Target, a DUF7793 domain-containing protein: MSDQFTAHRTDHVLYLHWARGAEITLPLAVEAARILEGLAGGEILPLIVVMGGIDGVAIRARMGMNAYRGFARVALVGDGPVDEVLAGFAHASATSTHYFTSESQALAWIRDSGDDSEESAA

Starting nanobody, numbered sequentially along the chain: QVQLVESGGGLVQPGGSLRLSCAASGFDPSIYSISAMGWFRQAPGQGLEAVAAISSSGSSTYYADSVKGRFTISRDNSKNTLYLQMNSLRAEDTAVYYCAAGYTYRRNPNYYISYWGQGTLVTVSS

Here is the predicted structure of the unmutated complex.
């Protein structure tokens, strides 16, 4: 089990917590996705990712994460400039992805039936 | 149309310096706001590498380990312009450098969109 992240499932929401200072590589991202798929049990569930001041996401890992389609929505939770820049890359994600500064805001968005498309954001 | 225009690239000898600029324009400020900005580079035959990033306020920065102590990112929010001061340049810094900016919608500030410039070439060669 990697010491770079933890993953769990609560109330039909998947959670991924990156360790502070982690550098997210493609092998780590693939490992995390496989664990989350197992927790999902064949369902397409929303995911909350707690970034927590990671040092970065390798470009190849970012490309793989943006192409992945196994989640209903992705909420990114972060608190620093790296997190802010990396959230900006999520626009290319195949999955609707939004950025928040708290887990409670992320969960509220996960539960909301509100609009998450760029057309409605205008 | 949102546009990012990079400038300041060129040919320089090892140990030299260059300053890159990136001007952001063409967005409707009643609909969008600019968030974090960053510099990325791609060397021939290689993938895209994140070089440096800076928060909307300018108070927080990030640098790749390969450039720490040599490069300095900054921004001027009154001009929507991003800078990268590159000192002590090395041959391995040779790449096309891209500016990227995150935008958020004022109606949905958690929805991020990024825009990319067309790139500016930096060549470090004897």
């Amino acid at each position: 089990m990697s010491d770079q992240f933890t993953a769990h499932r609560t109330d039909h929401v998947l959670y991924l917590h990156w360790a502070r200072g982690a550098e997210i590589t493609l092998p780590l991202a693939v490992e995390a996705a496989r664990i989350l798929e197992g927790l999902a049990g064949g369902e397409i569930l929303p995911l909350i990712v707690v970034m927590g001041g990671i040092d970065g996401v390798a470009i190849r890992a970012r490309m793989g994460m943006n192409a992945y389609r196994g989640f209903a929505r992705v909420a990114l939770v972060g608190d620093g400039p790296v997190d802010e820049v990396l959230a900006g890359f999520a626009h290319a994600s195949a999955t609707s992805t939004h950025y928040f500064t708290s887990e409670s805001q992320a969960l509220a968005w996960i539960r909301d039936s509100g609009d998450d498309s760029e057309e409605s954001a205008a | 149309q949102v546009q990012l225009v990079e400038s300041g690239g060129g040919l320089v000898q090892p140990g030299g310096s260059l300053r890159l600029s990136c001007a952001a324009s063409g967005f409707d400020p009643s609909i969008y706001s600019i968030s974090a900005m960053g510099w990325f580079r791609q060397a021939p035959g290689q993938g895209l590498e994140a070089v440096a990033a800076i928060s909307s306020s300018g108070s927080s920065t990030y640098y790749a380990d390969s450039v720490k102590g040599r490069f300095t990112i900054s921004r001027d929010n009154s001009k929507n312009t991003l800078y990268l001061q590159m000192n002590s340049l090395r041959a391995e810094d040779t790449a096309v450098y891209y500016c990227a900016a995150g935008y958020t919608y004022r109606r949905n500030p958690n929805y991020y969109i990024s825009y990319w410039g067309q790139g500016t070439l930096v060549t470090v060669s004897s």

All structures and effects described here are computed predictions, unverified by measurement.

## Candidate 1

The binder swaps are Y105→K and S114→I, both in CDR3. Y105 rests against target E118, A121 and A122, while S114 hydrogen-bonds to the backbone of target G88.

The predicted effect on binding is unfavorable, so the starting design remains the incumbent. No reliable pose emerges, leaving lost aromatic packing and crowding at the target backbone as possible causes.

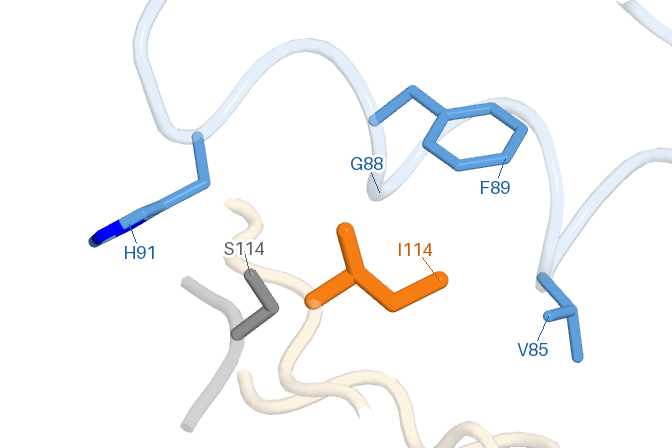
S114→I near target V85, G88 and F89, with the old side chain gray, the new one orange and target residues blue. Only one of the repeated predictions is pictured each time, with dashes for its possible hydrogen bonds; the text counts only contacts that most of the models share.

## Candidate 2

G102→A and N108→S also alter CDR3. G102 has no stable contact, and N108 touches target A121.

Judged against the incumbent, modelled binding improves greatly, and both swaps carry forward. A102 meets target V85, while S108 only grazes target H98. Binder Y112 gains a hydrogen bond to target E84, and S114 gains bonds to the backbone of target V85 and G88. The added methyl may seat the loop against this helix, though neither swap is tested alone.

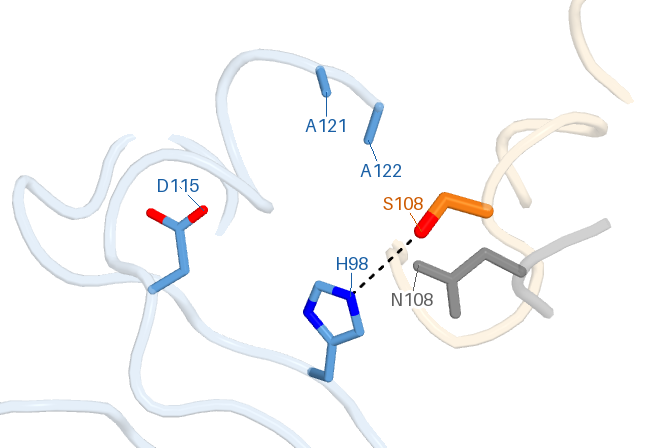
N108→S near target H98, A121 and A122.

## Candidate 3

The swaps are N110→L and Y112→V. N110 touches target H98 and F100 and bonds twice to the backbone of target Y99. Y112 contacts target Y99 and bonds to E84.

Should the binder carry both, its affinity is expected to fall. L110 keeps only target F100 and V112 only target Y99. The lost hydrogen bonds probably matter, since aliphatic side chains cannot replace them.

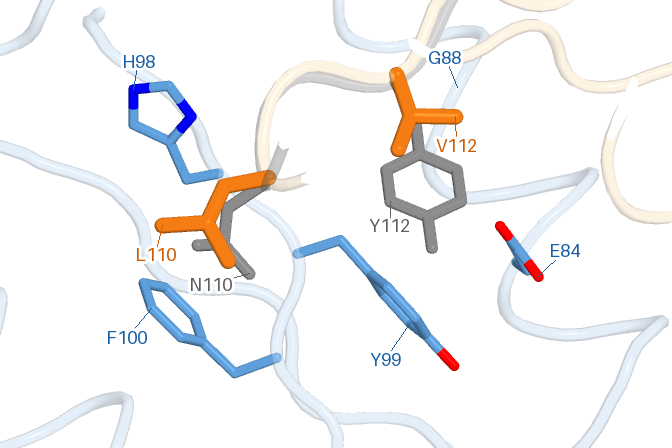
N110→L and Y112→V near target E84, H98, Y99 and F100.

## Candidate 4

A36→I changes a CDR1 residue lying against target P81 and E84. Y62→W changes a CDR2 residue touching target V82.

The predicted binding outlook is strongly negative. The binder cannot be placed with confidence, perhaps because larger side chains do not fit at the start of the target helix.

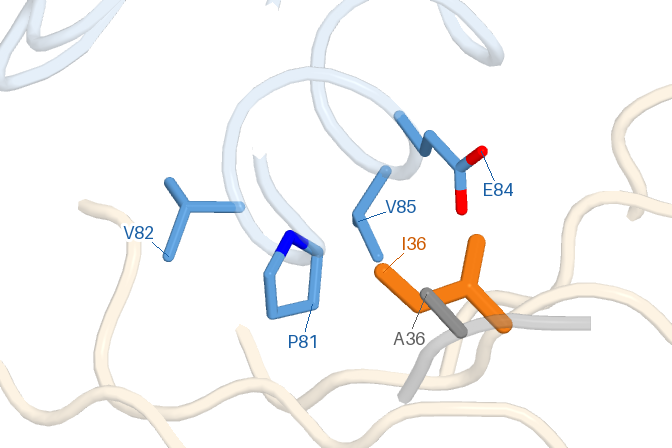
A36→I near target P81, V82, E84 and V85.

## Candidate 5

S108→L and N110→T face the target's strand. S108 grazes target H98, while N110 contacts target H98 and F100 and bonds to the Y99 backbone.

With these swaps, predicted affinity rises, making this the incumbent. L108 reaches target H98, D116 and A121. T110 keeps the backbone pairing and trades its predecessor's side-chain bond for one to target H98. Binder Y105 gains a bond to target E118. Together, the swaps may tie the strand and the target's tail more closely to CDR3.

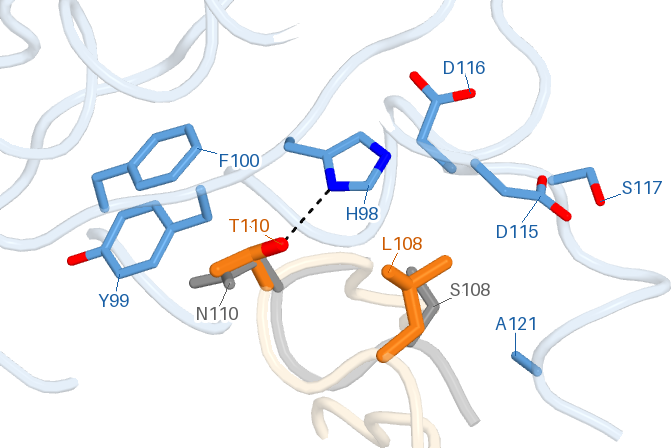
S108→L and N110→T near target H98, Y99, F100, D116 and A121.

## Candidate 6

The swaps are S33→T in CDR1 and A100→V and Y111→K in CDR3. S33 has no stable contact, and A100 skims target V85 and F89. Y111 touches target H98 and E118 and bonds to the H91 backbone.

This variant is predicted to bind more readily and becomes the incumbent. T33 remains unengaged, V100 settles against target V85, and K111 bonds to the backbone of target T97 while still touching H98. Fuller hydrophobic packing, the new bond or both could explain the gain.

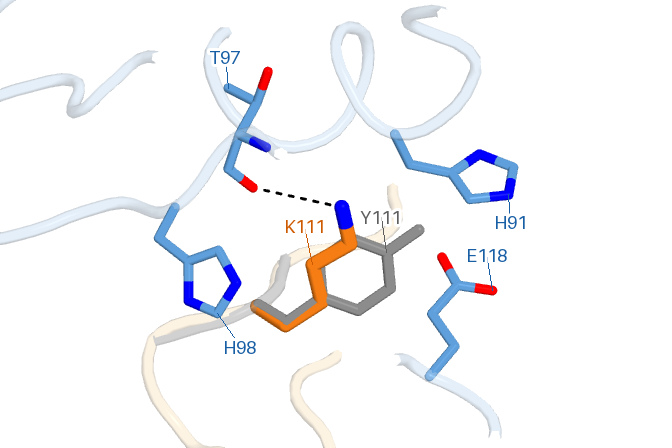
Y111→K near target H91, T97, H98 and E118.

## Candidate 7

This candidate combines A36→E, Y62→V and L108→E. A36 touches target P81 and E84, Y62 touches target V82, and L108 touches target H98, D116 and A121.

The computed effect on binding is highly unfavorable. There is no dependable pose, but the new carboxylates could be repelled by target E84 and D116.

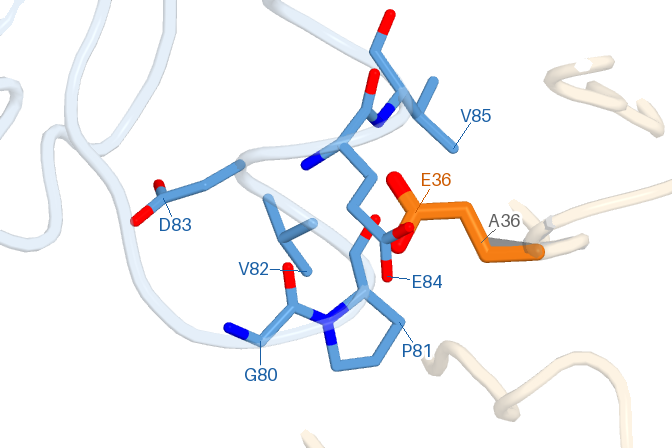
A36→E, overlaid on the earlier pose, near target P81, D83 and E84.

## Candidate 8

I54→N and S55→F in CDR2 accompany S114→W. I54 and S55 brush target P81. S114 bonds to the backbone of target V85 and G88 and lies against F89.

Relative to the incumbent, predicted binding drops sharply. No clear pose results. Tryptophan lacks serine's hydroxyl and is probably too large to sit so near the helix backbone.

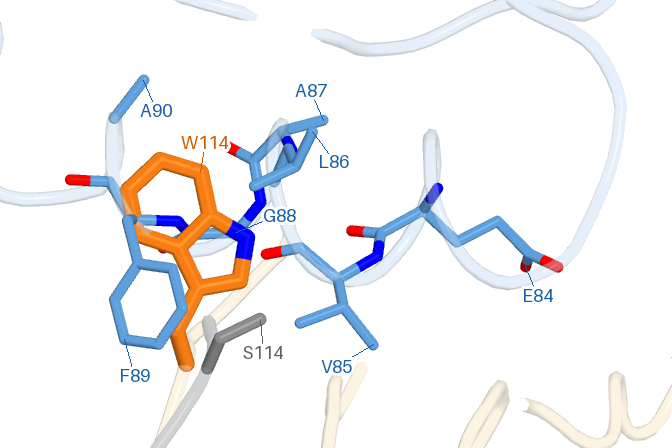
S114→W, overlaid on the earlier pose, near target V85, G88 and F89.

## Candidate 9

The swaps are S60→L in CDR2, L108→Q and I113→N. S60 skims target G80 and P81, L108 spans target H98, D116 and A121, and I113 leans on target H91.

Should the binder carry all three, its affinity is expected to fall steeply. L60 stays peripheral and N113 bonds to target H91, but Q108 disengages and binder Y105 loses target E118 and A121. One new hydrogen bond apparently cannot offset a looser hold on the tail.

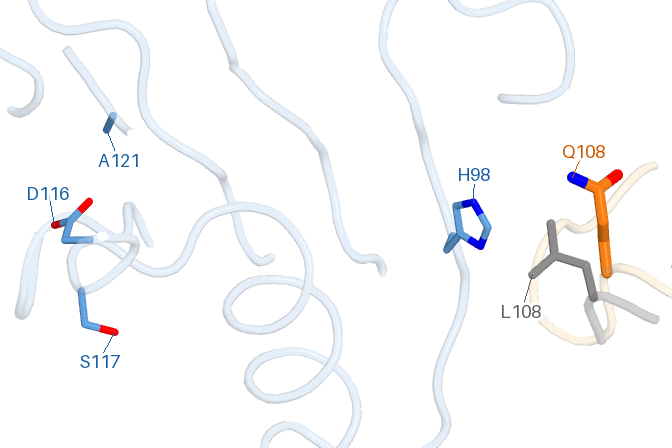
L108→Q near target H98, D116 and A121.

## Candidate 10

L108→N, T110→N and I113→F all lie in CDR3. L108 bridges the target's strand and tail, T110 bonds to target H98 and Y99, and I113 touches target H91.

The modelled binding outlook is negative. N108 bonds to target H98, N110 moves its side-chain bond to the target Y99 backbone, and F113 keeps target H91. Binder Y105 and R107 lose target E118 and A121 respectively, again suggesting weaker support at the tail.

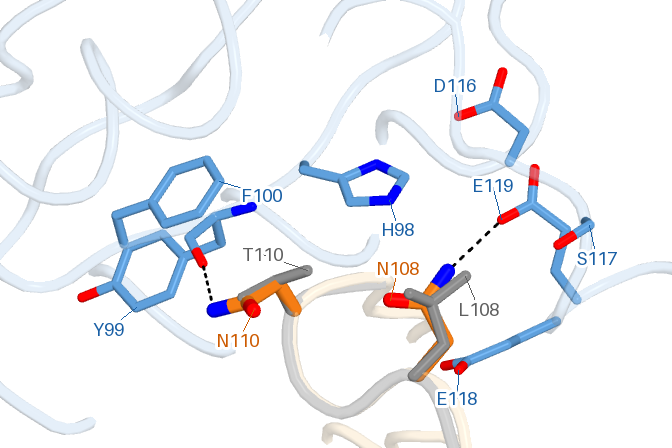
L108→N and T110→N near target H98, Y99, F100 and D116.

## Candidate 11

The swaps are I54→D, L108→F and Y115→N. I54 grazes target P81, L108 contacts target H98, D116 and A121, and Y115 grazes target F89.

With these, predicted affinity falls. D54 remains marginal, N115 has no stable contact, and F108 shifts onto target E118, which binder Y105 loses. The ring may fit leucine's site poorly, so hydrophobicity alone seems insufficient.

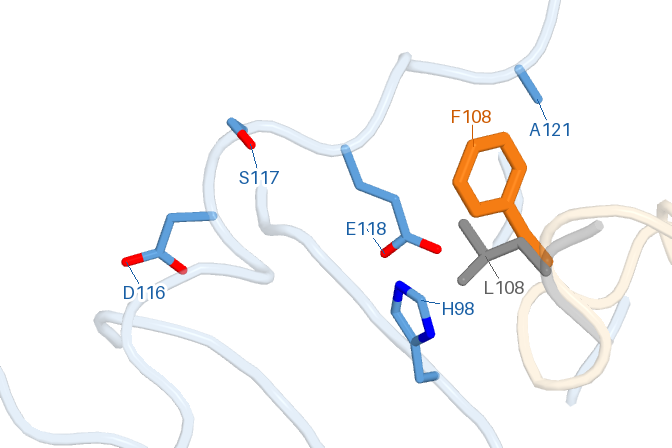
L108→F near target H98, D116, E118 and A121.

## Candidate 12

T110→L, Y112→L and S114→I replace three hydroxyl-bearing residues. T110 bonds to target H98 and Y99, Y112 to target E84, and S114 to target V85 and G88.

The variant is predicted to bind far less readily than the incumbent. No trustworthy pose is available, but removing polar anchors from both strand and helix is a plausible cause.

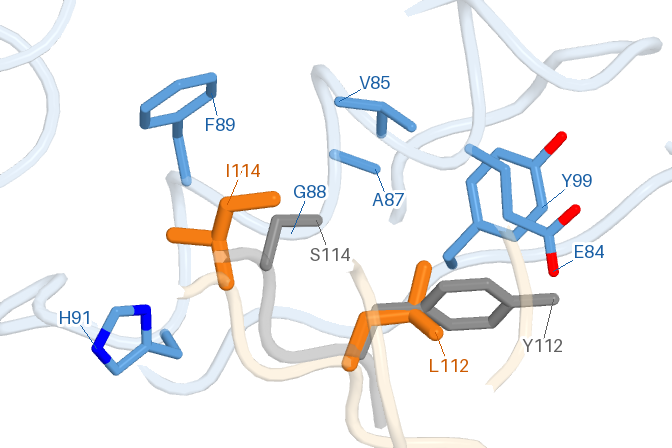
Y112→L and S114→I near target E84, V85, G88 and Y99.

## Candidate 13

R107→Y accompanies T110→N. R107 rests on target A121, while T110 bonds to target H98 and pairs with Y99.

The predicted effect on binding is unfavorable. Y107 finds no steady partner, N110 keeps the strand pairing without the bond to target H98, and binder Y105 loses target E118 and A121. Either swap could be loosening the loop.

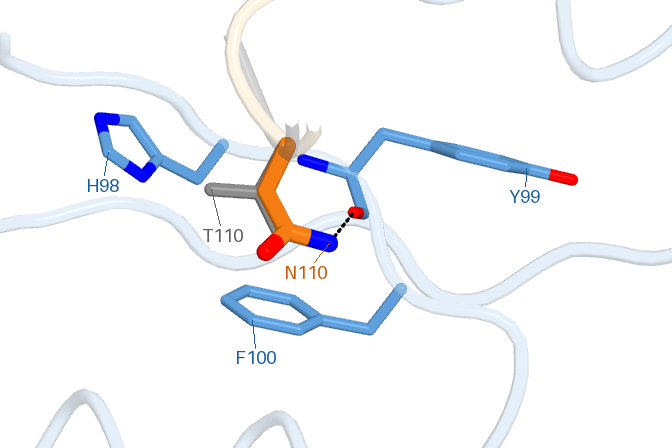
T110→N near target H98, Y99 and F100.

## Candidate 14

The swaps are L108→G and Y112→F. L108 touches target H98, D116 and A121, while Y112 lies against target Y99 and bonds to E84.

Against the incumbent, computed binding is greatly reduced. G108 makes no stable contact, and binder Y105 and R107 lose target A121. F112 keeps its packing but not its hydrogen bond. A more flexible loop and the missing hydroxyl may both contribute.

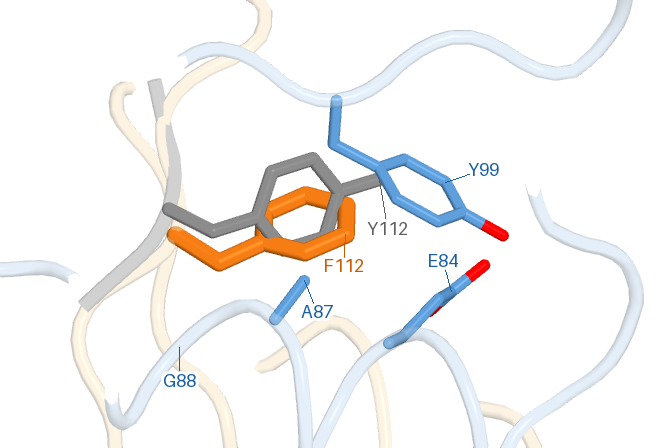
Y112→F near target E84, A87 and Y99.

## Candidate 15

T61→M in CDR2 joins T110→Q and S114→L. T61 brushes target P81, T110 bonds to target H98 and Y99, and S114 bonds to target V85 and G88.

Should the binder carry these, its affinity is expected to drop markedly. M61 stays marginal, Q110 keeps the backbone pairing but loses the bond to target H98, and L114 touches the helix without bonding. Binder Y105 and K111 also lose hydrogen bonds, suggesting that packing cannot replace this polar network.

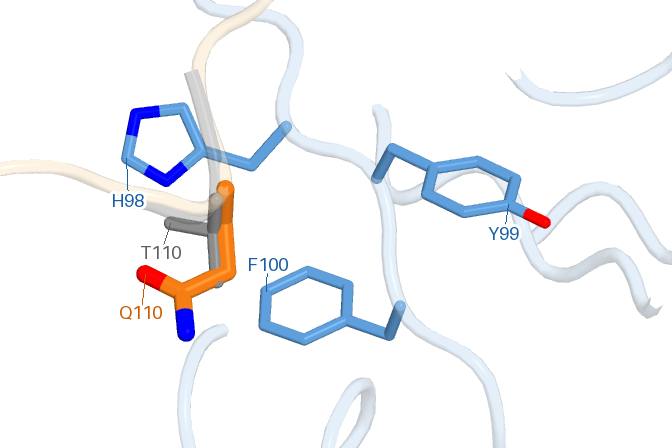
T110→Q near target H98, Y99 and F100.

## Candidate 16

The swaps are A36→L and S60→Q. A36 sits against target P81 and E84, and S60 skims target G80 and P81.

With both, predicted affinity falls far below the incumbent's. No convincing pose emerges. Crowding at binder position 36 would fit all three larger residues tried there, though none is tested alone.

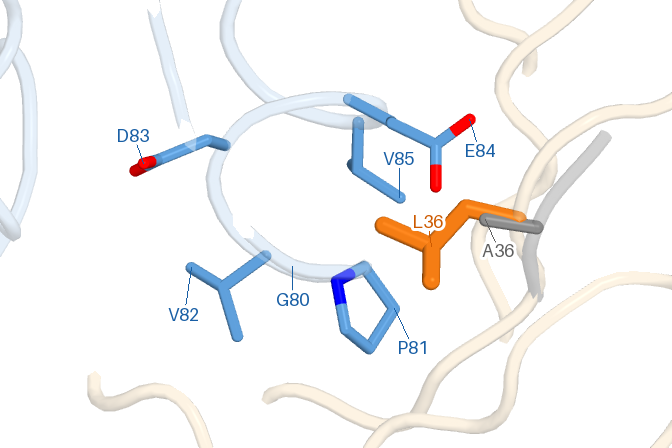
A36→L, overlaid on the earlier pose, near target P81, E84 and V85.

## What the target wants

The best design is candidate 6: QVQLVESGGGLVQPGGSLRLSCAASGFDPSIYTISAMGWFRQAPGQGLEAVAAISSSGSSTYYADSVKGRFTISRDNSKNTLYLQMNSLRAEDTAVYYCVAAYTYRRLPTKYISYWGQGTLVTVSS

It carries S33→T, A100→V, G102→A, N108→L, N110→T and Y111→K. It is predicted to bind far better than the start, with a confidently modelled interface.

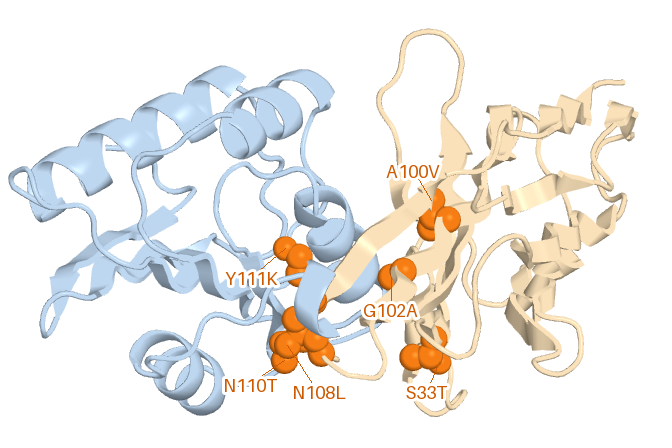
The final complex, with the target pale blue, the binder pale orange and side chains differing from the start as orange spheres.

Along the target helix from P81 to H91, the predictions favor compact binder residues: alanine at 36 and 102, valine at 100, and serine at 114 for bonding to the backbone. Binder F40, Y62, I113 and W116 supply the surrounding packing, while S35 and Y112 offer hydroxyls to target E84.

At the target strand from T97 to F100, they favor binder T110 and K111 as hydrogen-bond partners. Leucine suits binder position 108, bridging strand and tail while Y105 and R107 hold the tail.

Because swaps always come in groups, individual preferences remain inferences. The predictions argue against bulk at binder positions 36 and 114, against polar, aromatic or glycine replacements for L108, and against removing the hydroxyls at 110 and 112.